Designing a minibinder against ribonuclease P protein

How does a small protein grip a surface that is both highly charged and partly greasy? That is the problem posed by the protein component of ribonuclease P from an unclassified Salinibacterium. The site spreads across β-strands and a neighbouring helical region, where flexible, positively charged arginines mingle with nonpolar side chains. A binder has to replace the water around these groups with something that suits them at least as well.

The target sequence, which may be one domain of the protein, is: MRRGRRFTAPHCVVHIVNNERSQSVRFGFIVSKAVGNAVVRNRVRRRLRAAAAQLLPHVQSNVDIVVRALAGSEQAACTTLQAEIAEGIDRIVVKV

The starting minibinder, 67 residues long, is: SDEYEAFLIRLVVEGQEYLESQYPDPDPVEFAERDGKPYAVFRVELEDGSVRYVYVSDDGPVAIEEN

Predicted complex (target, then binder):
């Protein structure tokens, strides 16, 4: 049975589900209109992609991960976003 | 709810992979529901610079709105 798990951080929500057809870890990023205009959203999406790229080699399970940016994330440092995503992965993937 | 979350995650990941084959940078922006059916909503820019919102379900993409 496939089950979704969720971790809510101050600047994003991390959604994770096991990928039973398992070829790789896949990331998706939702940056809603509430975050800002297209320029702001593209910047946030780039930061999230960069954070995810740093974490990808350390994800041991094959999972699908969606990171949803919350309002205020446009002001967060990339290192803050990376730490929040990492904690979500840690809580959901590693401790299972 | 956990099964619903897993379904929504899959819509975004698979929808993004599919749309990336057709659009240079599809931007998932939210979830929507129509007639009780959930969708992942992607903003895409067309060649003429206009914007389309593509709704993706487990049956595939449907272009429903342009703004």
């Amino acid at each position: 049975m496939r089950r979704g798990r969720r971790f809510t951080a101050p600047h994003c929500v991390v959604h994770i589900v096991n990928n039973e057809r398992s070829q790789s870890v896949r990331f998706g990023f939702i940056v809603s209109k509430a975050v800002g205009n297209a320029v702001v959203r593209n910047r946030v999406r780039r930061r999230l992609r960069a954070a995810a790229a740093q974490l990808l080699p350390h994800v041991q399970s094959n999972v699908d991960i969606v990171v949803r940016a919350l309002a205020g994330s446009e002001q967060a440092a990339c290192t803050t976003l990376q730490a929040e995503i990492a904690e979500g992965i840690d809580r959901i993937v590693v401790k299972v | 709810s956990d099964e619903y979350e897993a379904f929504l995650i899959r819509l975004v990941v698979e929808g993004q992979e599919y749309l990336e084959s057709q659009y240079p940078d599809p931007d998932p922006v939210e979830f929507a529901e129509r007639d009780g059916k959930p969708y992942a909503v992607f903003r895409v820019e067309l060649e003429d610079g206009s914007v389309r919102y593509v709704y993706v379900s487990d049956d595939g993409p449907v272009a429903i709105e342009e703004n």

All structures here are computer models, and every verdict on binding is a prediction drawn from them rather than a measurement. At the start, the binder's first helix lies across the target's strands, and its first strand runs beside target I30 and V31. Each mutant makes one edit to the running best, initially this starting design, and is compared with it.

For binding to the target, is E30->L an upgrade or a downgrade? A predicted downgrade. Binder E30, in the first strand, only grazes target I30, and a leucine near an isoleucine might seem a natural match. Yet the mutant cannot be placed on the target reliably. So faint an original contact does not explain the loss, and the edit is dropped.

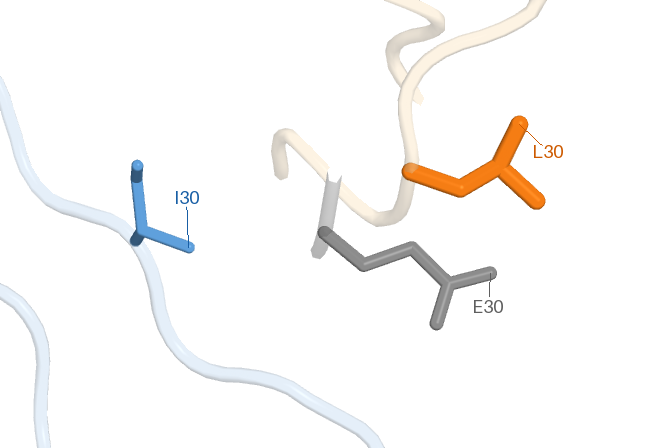
E30->L is shown near target I30, with the old side chain gray, the new one orange and target residues blue. Here and below, any dashes link polar atoms that lie close in one sampled model; some don't hold up in repeat predictions, and the text doesn't count them.

Can I order E3->Q without worrying about losing binding? Yes, binding is expected to hold roughly steady, although the mutant's placement is uncertain. Binder E3, near the start of the first helix, just brushes target M1 and R2. Glutamine keeps the shape and removes the charge, which suggests that this charge contributes little. With nothing gained, E3 stays.

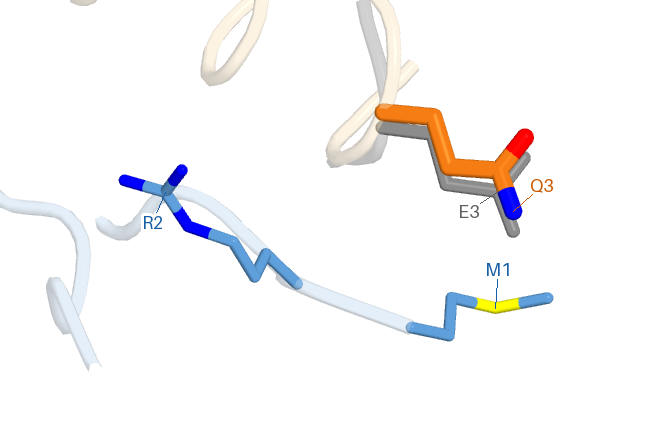
E3->Q is shown with target M1 and R2.

What verdict would you give V13->N for binding the target? Unfavourable; predicted binding goes down. Binder V13, in the first helix, rests against target R26 and D64. Those charged neighbours might appear to invite a polar partner, but the asparagine mutant has no dependable bound model. Valine probably serves by covering the nonpolar portions of their side chains, a job that a water-loving amide does poorly.

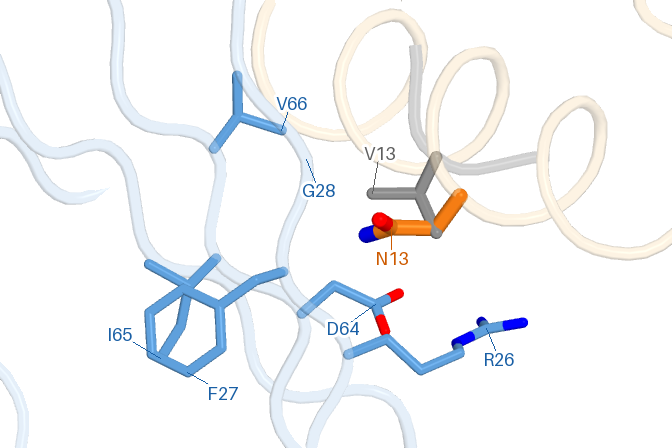
V13->N is shown among target residues including R26, D64 and V66.

Is P28->V an upgrade or a downgrade for binding? An upgrade, by prediction. In the binder's first strand, valine does what proline did, lying against target I30 and making a backbone hydrogen bond with target V31. The differences appear elsewhere. Binder Q16 gains hydrogen bonds to the backbone of target F27 and F29, and the backbone of binder P26 bonds to target R45. Meanwhile binder D2 loses its backbone bond to target G4, and binder I9 withdraws from target I16 and D64.

Valine branches close to the backbone and favours extended strands, whereas proline's ring restricts the chain, so the edit plausibly lets the binder settle better along the target's strand. This mutant becomes the running best.

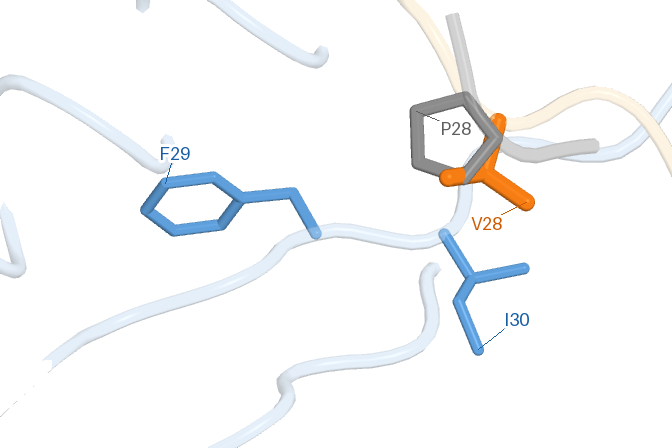
P28->V is shown beside target F29 and I30.

Can I order Q16->V without risking binding? No, binding likely drops. Binder Q16 reaches from the first helix to the backbone of target F27 and F29. Its amide can both donate and accept hydrogen bonds, which suits the exposed edge of a strand. Valine's side chain can do neither, and the mutant's position on the target becomes doubtful.

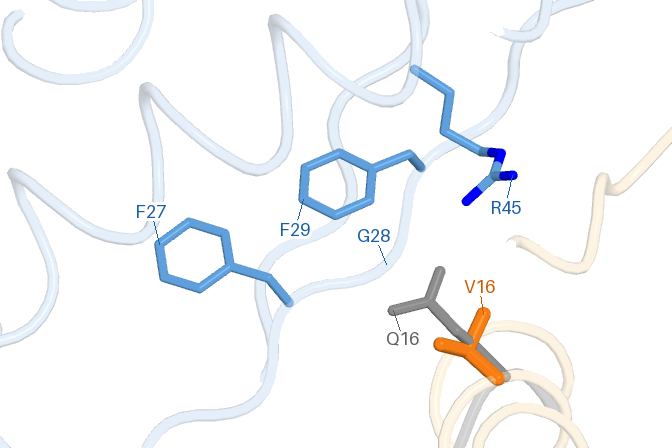
Q16->V is shown with target F27, G28, F29 and R45.

How would you judge E20->M for binding the target? Neutral; predicted binding is flat. Binder E20, in the first helix, forms a salt bridge with target R49, while methionine finds no lasting partner. An exposed ion pair competes with water and may be worth little overall, which could be why this one is dispensable. The running best keeps E20.

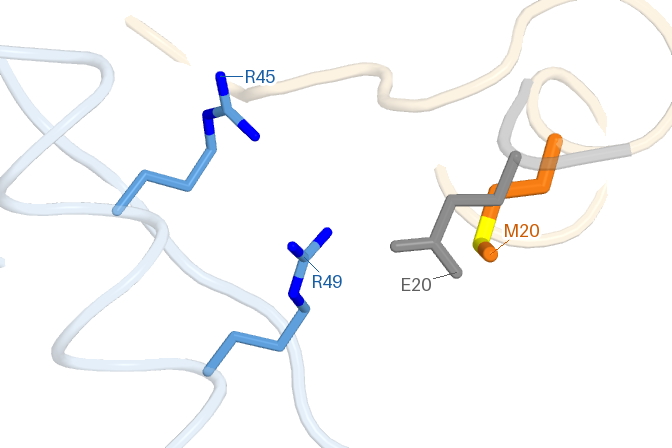
E20->M is shown with target R45 and R49.

Is R10->H an upgrade or a downgrade? Neither; the prediction is a sideways move. Binder R10, in the first helix, makes only glancing contact with target V17 and D64, and histidine makes none that persists. Binder E14 picks up a salt bridge with target R26. Removing a positive charge near a basic target sounds helpful, but here neither that nor the new bridge brings a clear benefit, so R10 remains.

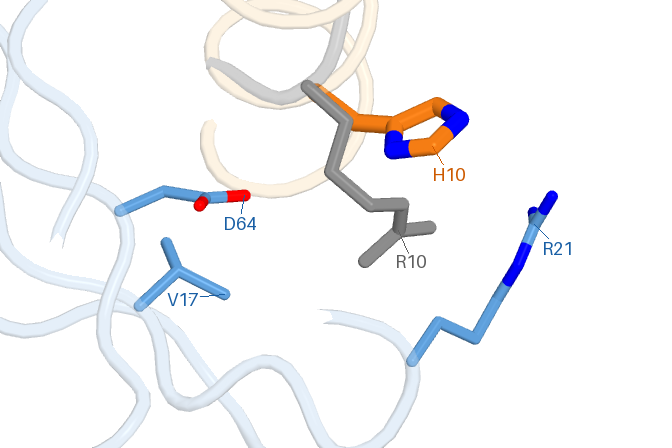
R10->H is shown with target V17, R21 and D64.

Could I order Q16->M and count on keeping binding? No, binding is expected to fall. Methionine comes much closer than valine to glutamine's length, but it cannot reproduce the amide's hydrogen bonds to the backbone of target F27 and F29. Again no trustworthy bound arrangement emerges. Since both a short and a long nonpolar replacement lose ground, the polar tip is probably what matters.

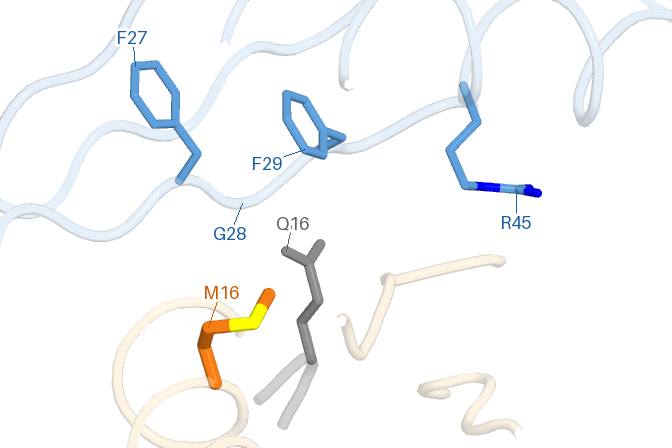
Q16->M is shown with target F27, G28, F29 and R45.

What is the verdict on V12->K? Strongly unfavourable; predicted binding falls a long way. Binder V12, in the first helix, nestles against target I30 and V66, a nonpolar patch on the sheet. The lysine mutant cannot be positioned with any assurance. A likely reason is that lysine brings a long, charged side chain into a greasy space, on a target that is already rich in positive charge.

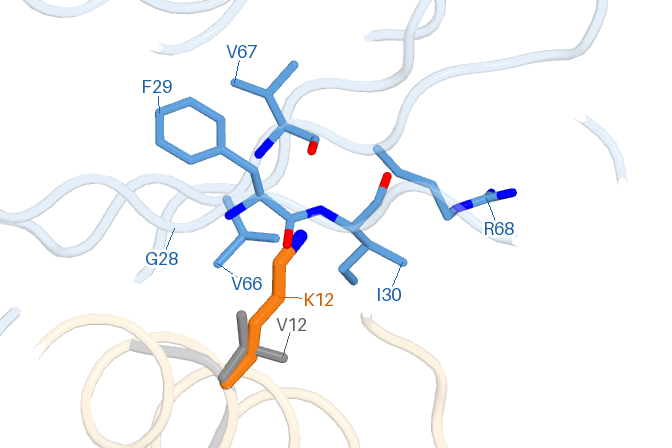
V12->K is laid onto the earlier design's pose, near target residues including I30, V66 and R68.

For binding, is E14->R an upgrade or a downgrade? A downgrade is predicted. Binder E14, in the first helix, sits at the fringe of the interface, scarcely meeting target R21 and R26. With arginine there, the way the proteins fit together is uncertain. Charge acts over a distance, so the reversal plausibly turns a mild attraction to those arginines into repulsion.

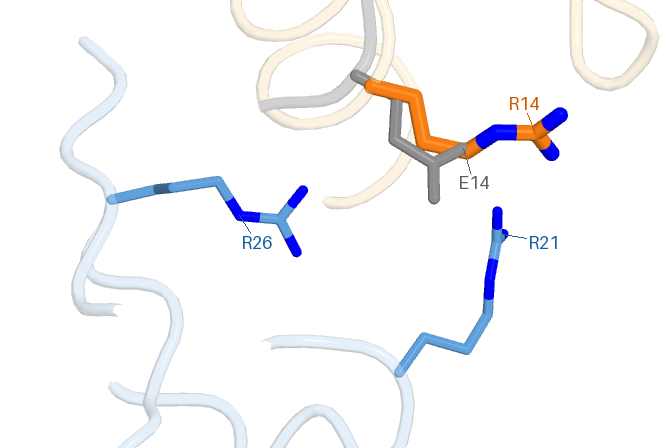
E14->R is shown with target R21 and R26.

Can I order F31->H without worrying about binding? No, it probably weakens in the model. Binder F31, in the first strand, leans on target I30, and histidine keeps that contact. Binder I9 regains target D64, while the backbone of binder P26 loses its bond to target R45. The smaller, more polar ring is presumably a poorer cover for isoleucine, so a contact can survive an edit and still be worth less.

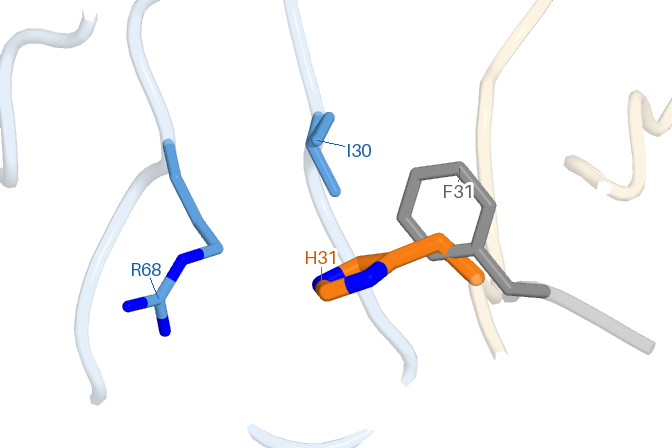
F31->H is shown with target I30 and R68.

What verdict does V29->L earn? Neutral; computed binding hardly moves. Binder V29, in the first strand, lies just within reach of target V31, S32, K33 and R41. The longer leucine settles against target K33, and binder E14 gains a salt bridge with target R26. Touching a flexible surface lysine seems to add little, and the edit is not kept.

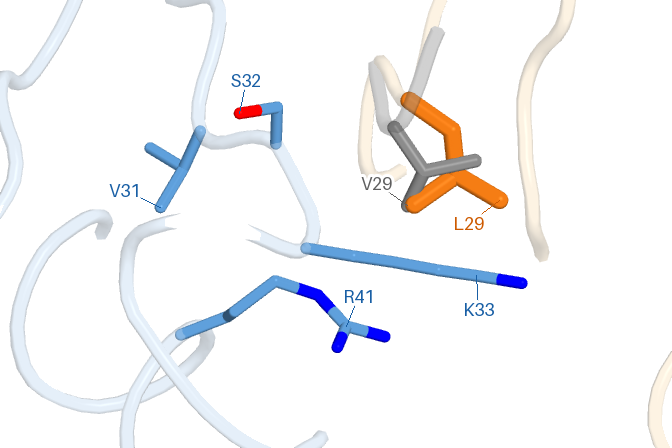
V29->L is shown with target V31, S32, K33 and R41.

Is V29->Y an upgrade or a downgrade? Neither; it is predicted to bind about as well. Where valine merely skims the target, tyrosine, like leucine, rests on target K33. Elsewhere binder D25 loses its salt bridge with target R45. An aromatic ring in this placement brings no net gain, and the running best is unchanged.

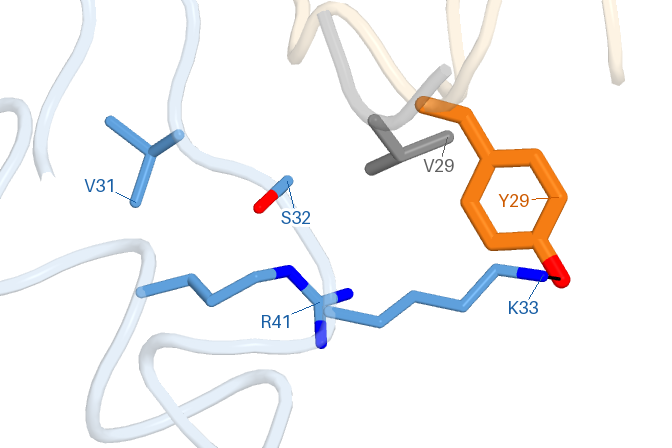
V29->Y is shown with target V31, S32, K33 and R41.

Can I order D27->W without fear of losing binding? Yes, predicted binding improves. Binder D27, in the first strand, forms a salt bridge with target R41 and touches target R45. Tryptophan gives up the bridge, but spreads against target V31, N42 and R45 and hydrogen bonds to the backbone of V31. Binder V28 adds a backbone bond with target F29. The bond from binder P26 to target R45 disappears, as does a close approach of like charges between binder R43 and target R41.

Tryptophan offers a broad face that suits both nonpolar groups and arginine, together with a ring NH that can donate a hydrogen bond. These features and the fuller strand pairing apparently outweigh the lost ion pair. The new running best carries V28 and W27.

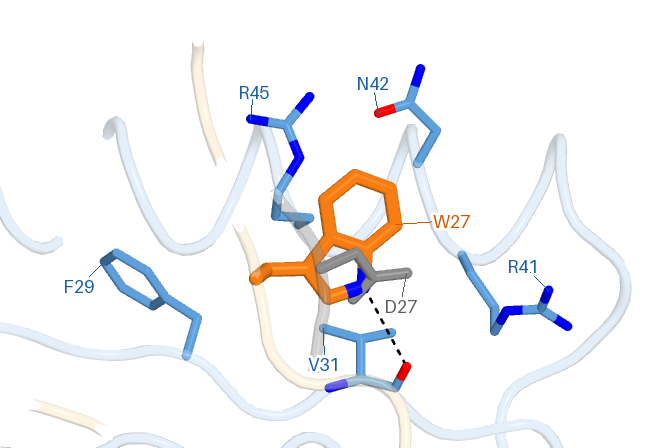
D27->W is shown with target F29, V31, R41, N42 and R45.

What verdict would you give D25->E? Strongly unfavourable; predicted binding drops sharply. Binder D25, in the loop before the first strand, forms salt bridges with target R45 and R49. Glutamate has the same charge and just one more methylene group, yet it holds no stable contact with the target, and the binder shifts position. That shift also separates binder R10 from target R2, but relieving their like charges does not compensate. The site appears to need its carboxylate at aspartate's exact reach.

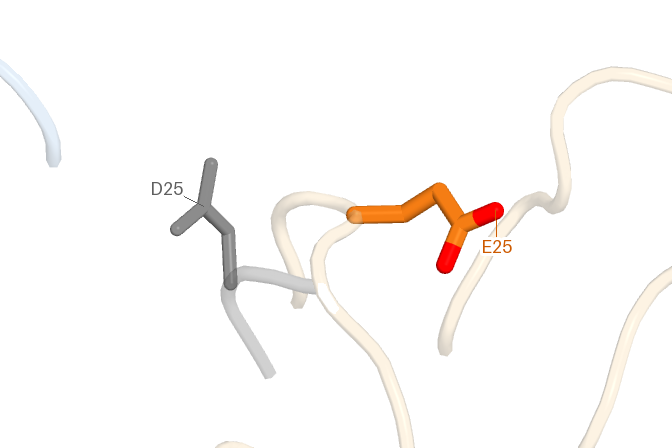
D25->E is shown with the old binder laid onto the new pose, with no target residue close enough to be drawn.

For binding to the target, is I9->P an upgrade or a downgrade? A computed downgrade. Binder I9, in the first helix, covers target H15, V17 and V66. Proline keeps the valines but loses H15, and here too binder R10 moves away from target R2. Proline is smaller and lacks the backbone NH that a helix uses, so reduced coverage and a disturbed helix may both contribute.

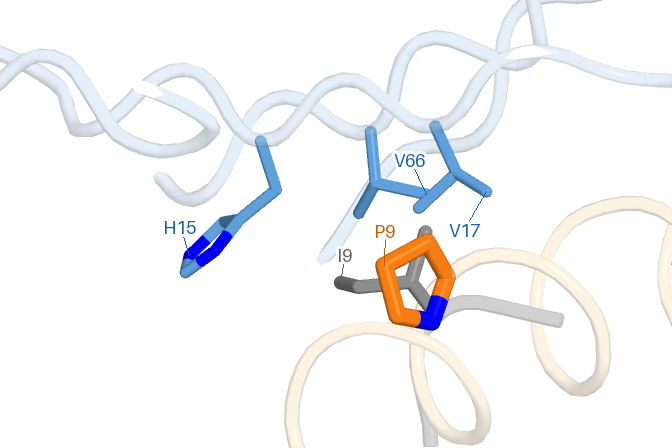
I9->P is shown with target H15, V17 and V66.

Is V28->L safe to order as far as binding goes? No, a large drop is predicted. Binder V28 touches target I30 and pairs its backbone with target F29 and V31. Leucine keeps the I30 contact and the V31 bond but loses the bond to F29, and a new salt bridge from binder E14 to target R21 does not make up the difference. Of proline, valine and leucine, only valine branches at the first side-chain carbon, so its compact shape and strand preference probably matter more than greasiness alone.

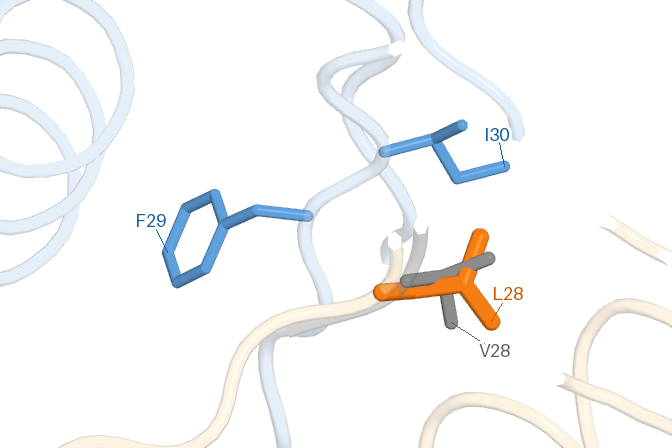
V28->L is shown beside target F29 and I30.

What verdict would you give V29->W? Strongly favourable; predicted binding rises substantially. Binder V29 has only fleeting contact with target V31, S32 and K33. Tryptophan reaches the target's helix, lying against A38 and R41, while its backbone hydrogen bonds to R41. The binder's helix adjusts too: its Q16 and E20 come against target R26, and E20 takes over the salt bridge to R26 from binder E17.

The large ring plausibly covers the surface beside the small alanine and along the arginine, a spot that leucine and tyrosine did not occupy. Those were tried before W27 was present, however, so the neighbouring tryptophan may share in the effect. This mutant becomes the running best.

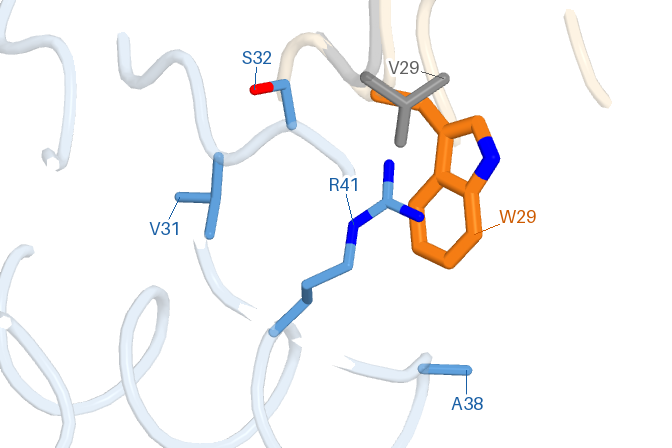
V29->W is shown with target V31, S32, A38 and R41.

Is E17->D an upgrade or a downgrade? A severe downgrade, by prediction. Binder E17, in the first helix, now forms a salt bridge with target R21 and lies along target R26. Aspartate preserves the charge, but the mutant yields no reliable bound model. The shorter side chain probably cannot span both contacts, and it is also less comfortable in a helix.

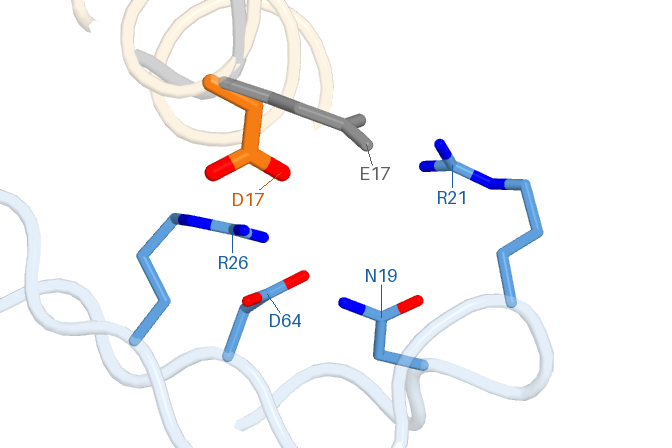
E17->D is laid onto the earlier design's pose, with target N19, R21, R26 and D64.

The best design overall carries D27->W/P28->V/V29->W. It is predicted to bind far better than the start, and its interface is modelled with confidence. Its sequence is: SDEYEAFLIRLVVEGQEYLESQYPDPWVWEFAERDGKPYAVFRVELEDGSVRYVYVSDDGPVAIEEN

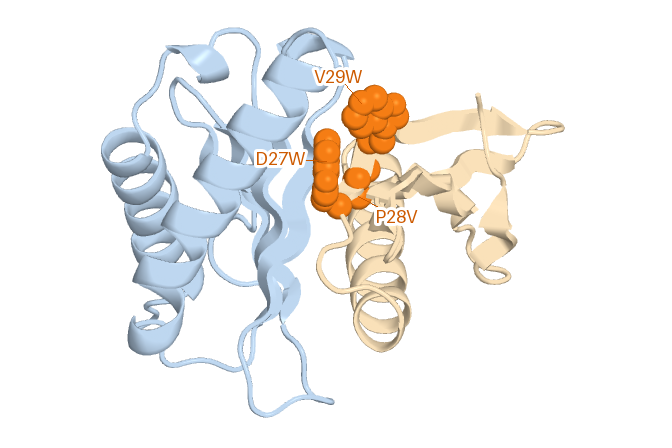
The final complex is shown with the target pale blue, the binder pale orange and the side chains that differ from the start as orange spheres.

What does this target want from a binder? The predictions favour a strand that pairs with the backbone of target F29 and V31, with a compact valine at binder position 28. On either side they favour tryptophan: binder W27 against target V31, R41, N42 and R45, and binder W29 against target A38 and R41. Binder F31 helps cover target I30.

Along the binder's helix, the predictions favour nonpolar side chains at positions 9, 12 and 13, facing target H15, V17, I30, D64 and V66. Glutamine is preferred at binder position 16 over the nonpolar alternatives tried, though its main partner in the final model is target R26 rather than the strand backbone. Acids need the proper length, with glutamate at binder position 17 for target R21 and aspartate at 25 for target R45 and R49. Binder positions 3, 10 and 20 tolerated the edits tried, although E20 was tested before it paired with target R26.

The models argue against polar or charged groups in the nonpolar core of the interface, proline within the helix, arginine at binder position 14 and leucine at 28 or 30. They also discourage treating similar residues as interchangeable, since some of the largest predicted losses come from adding or removing a single carbon.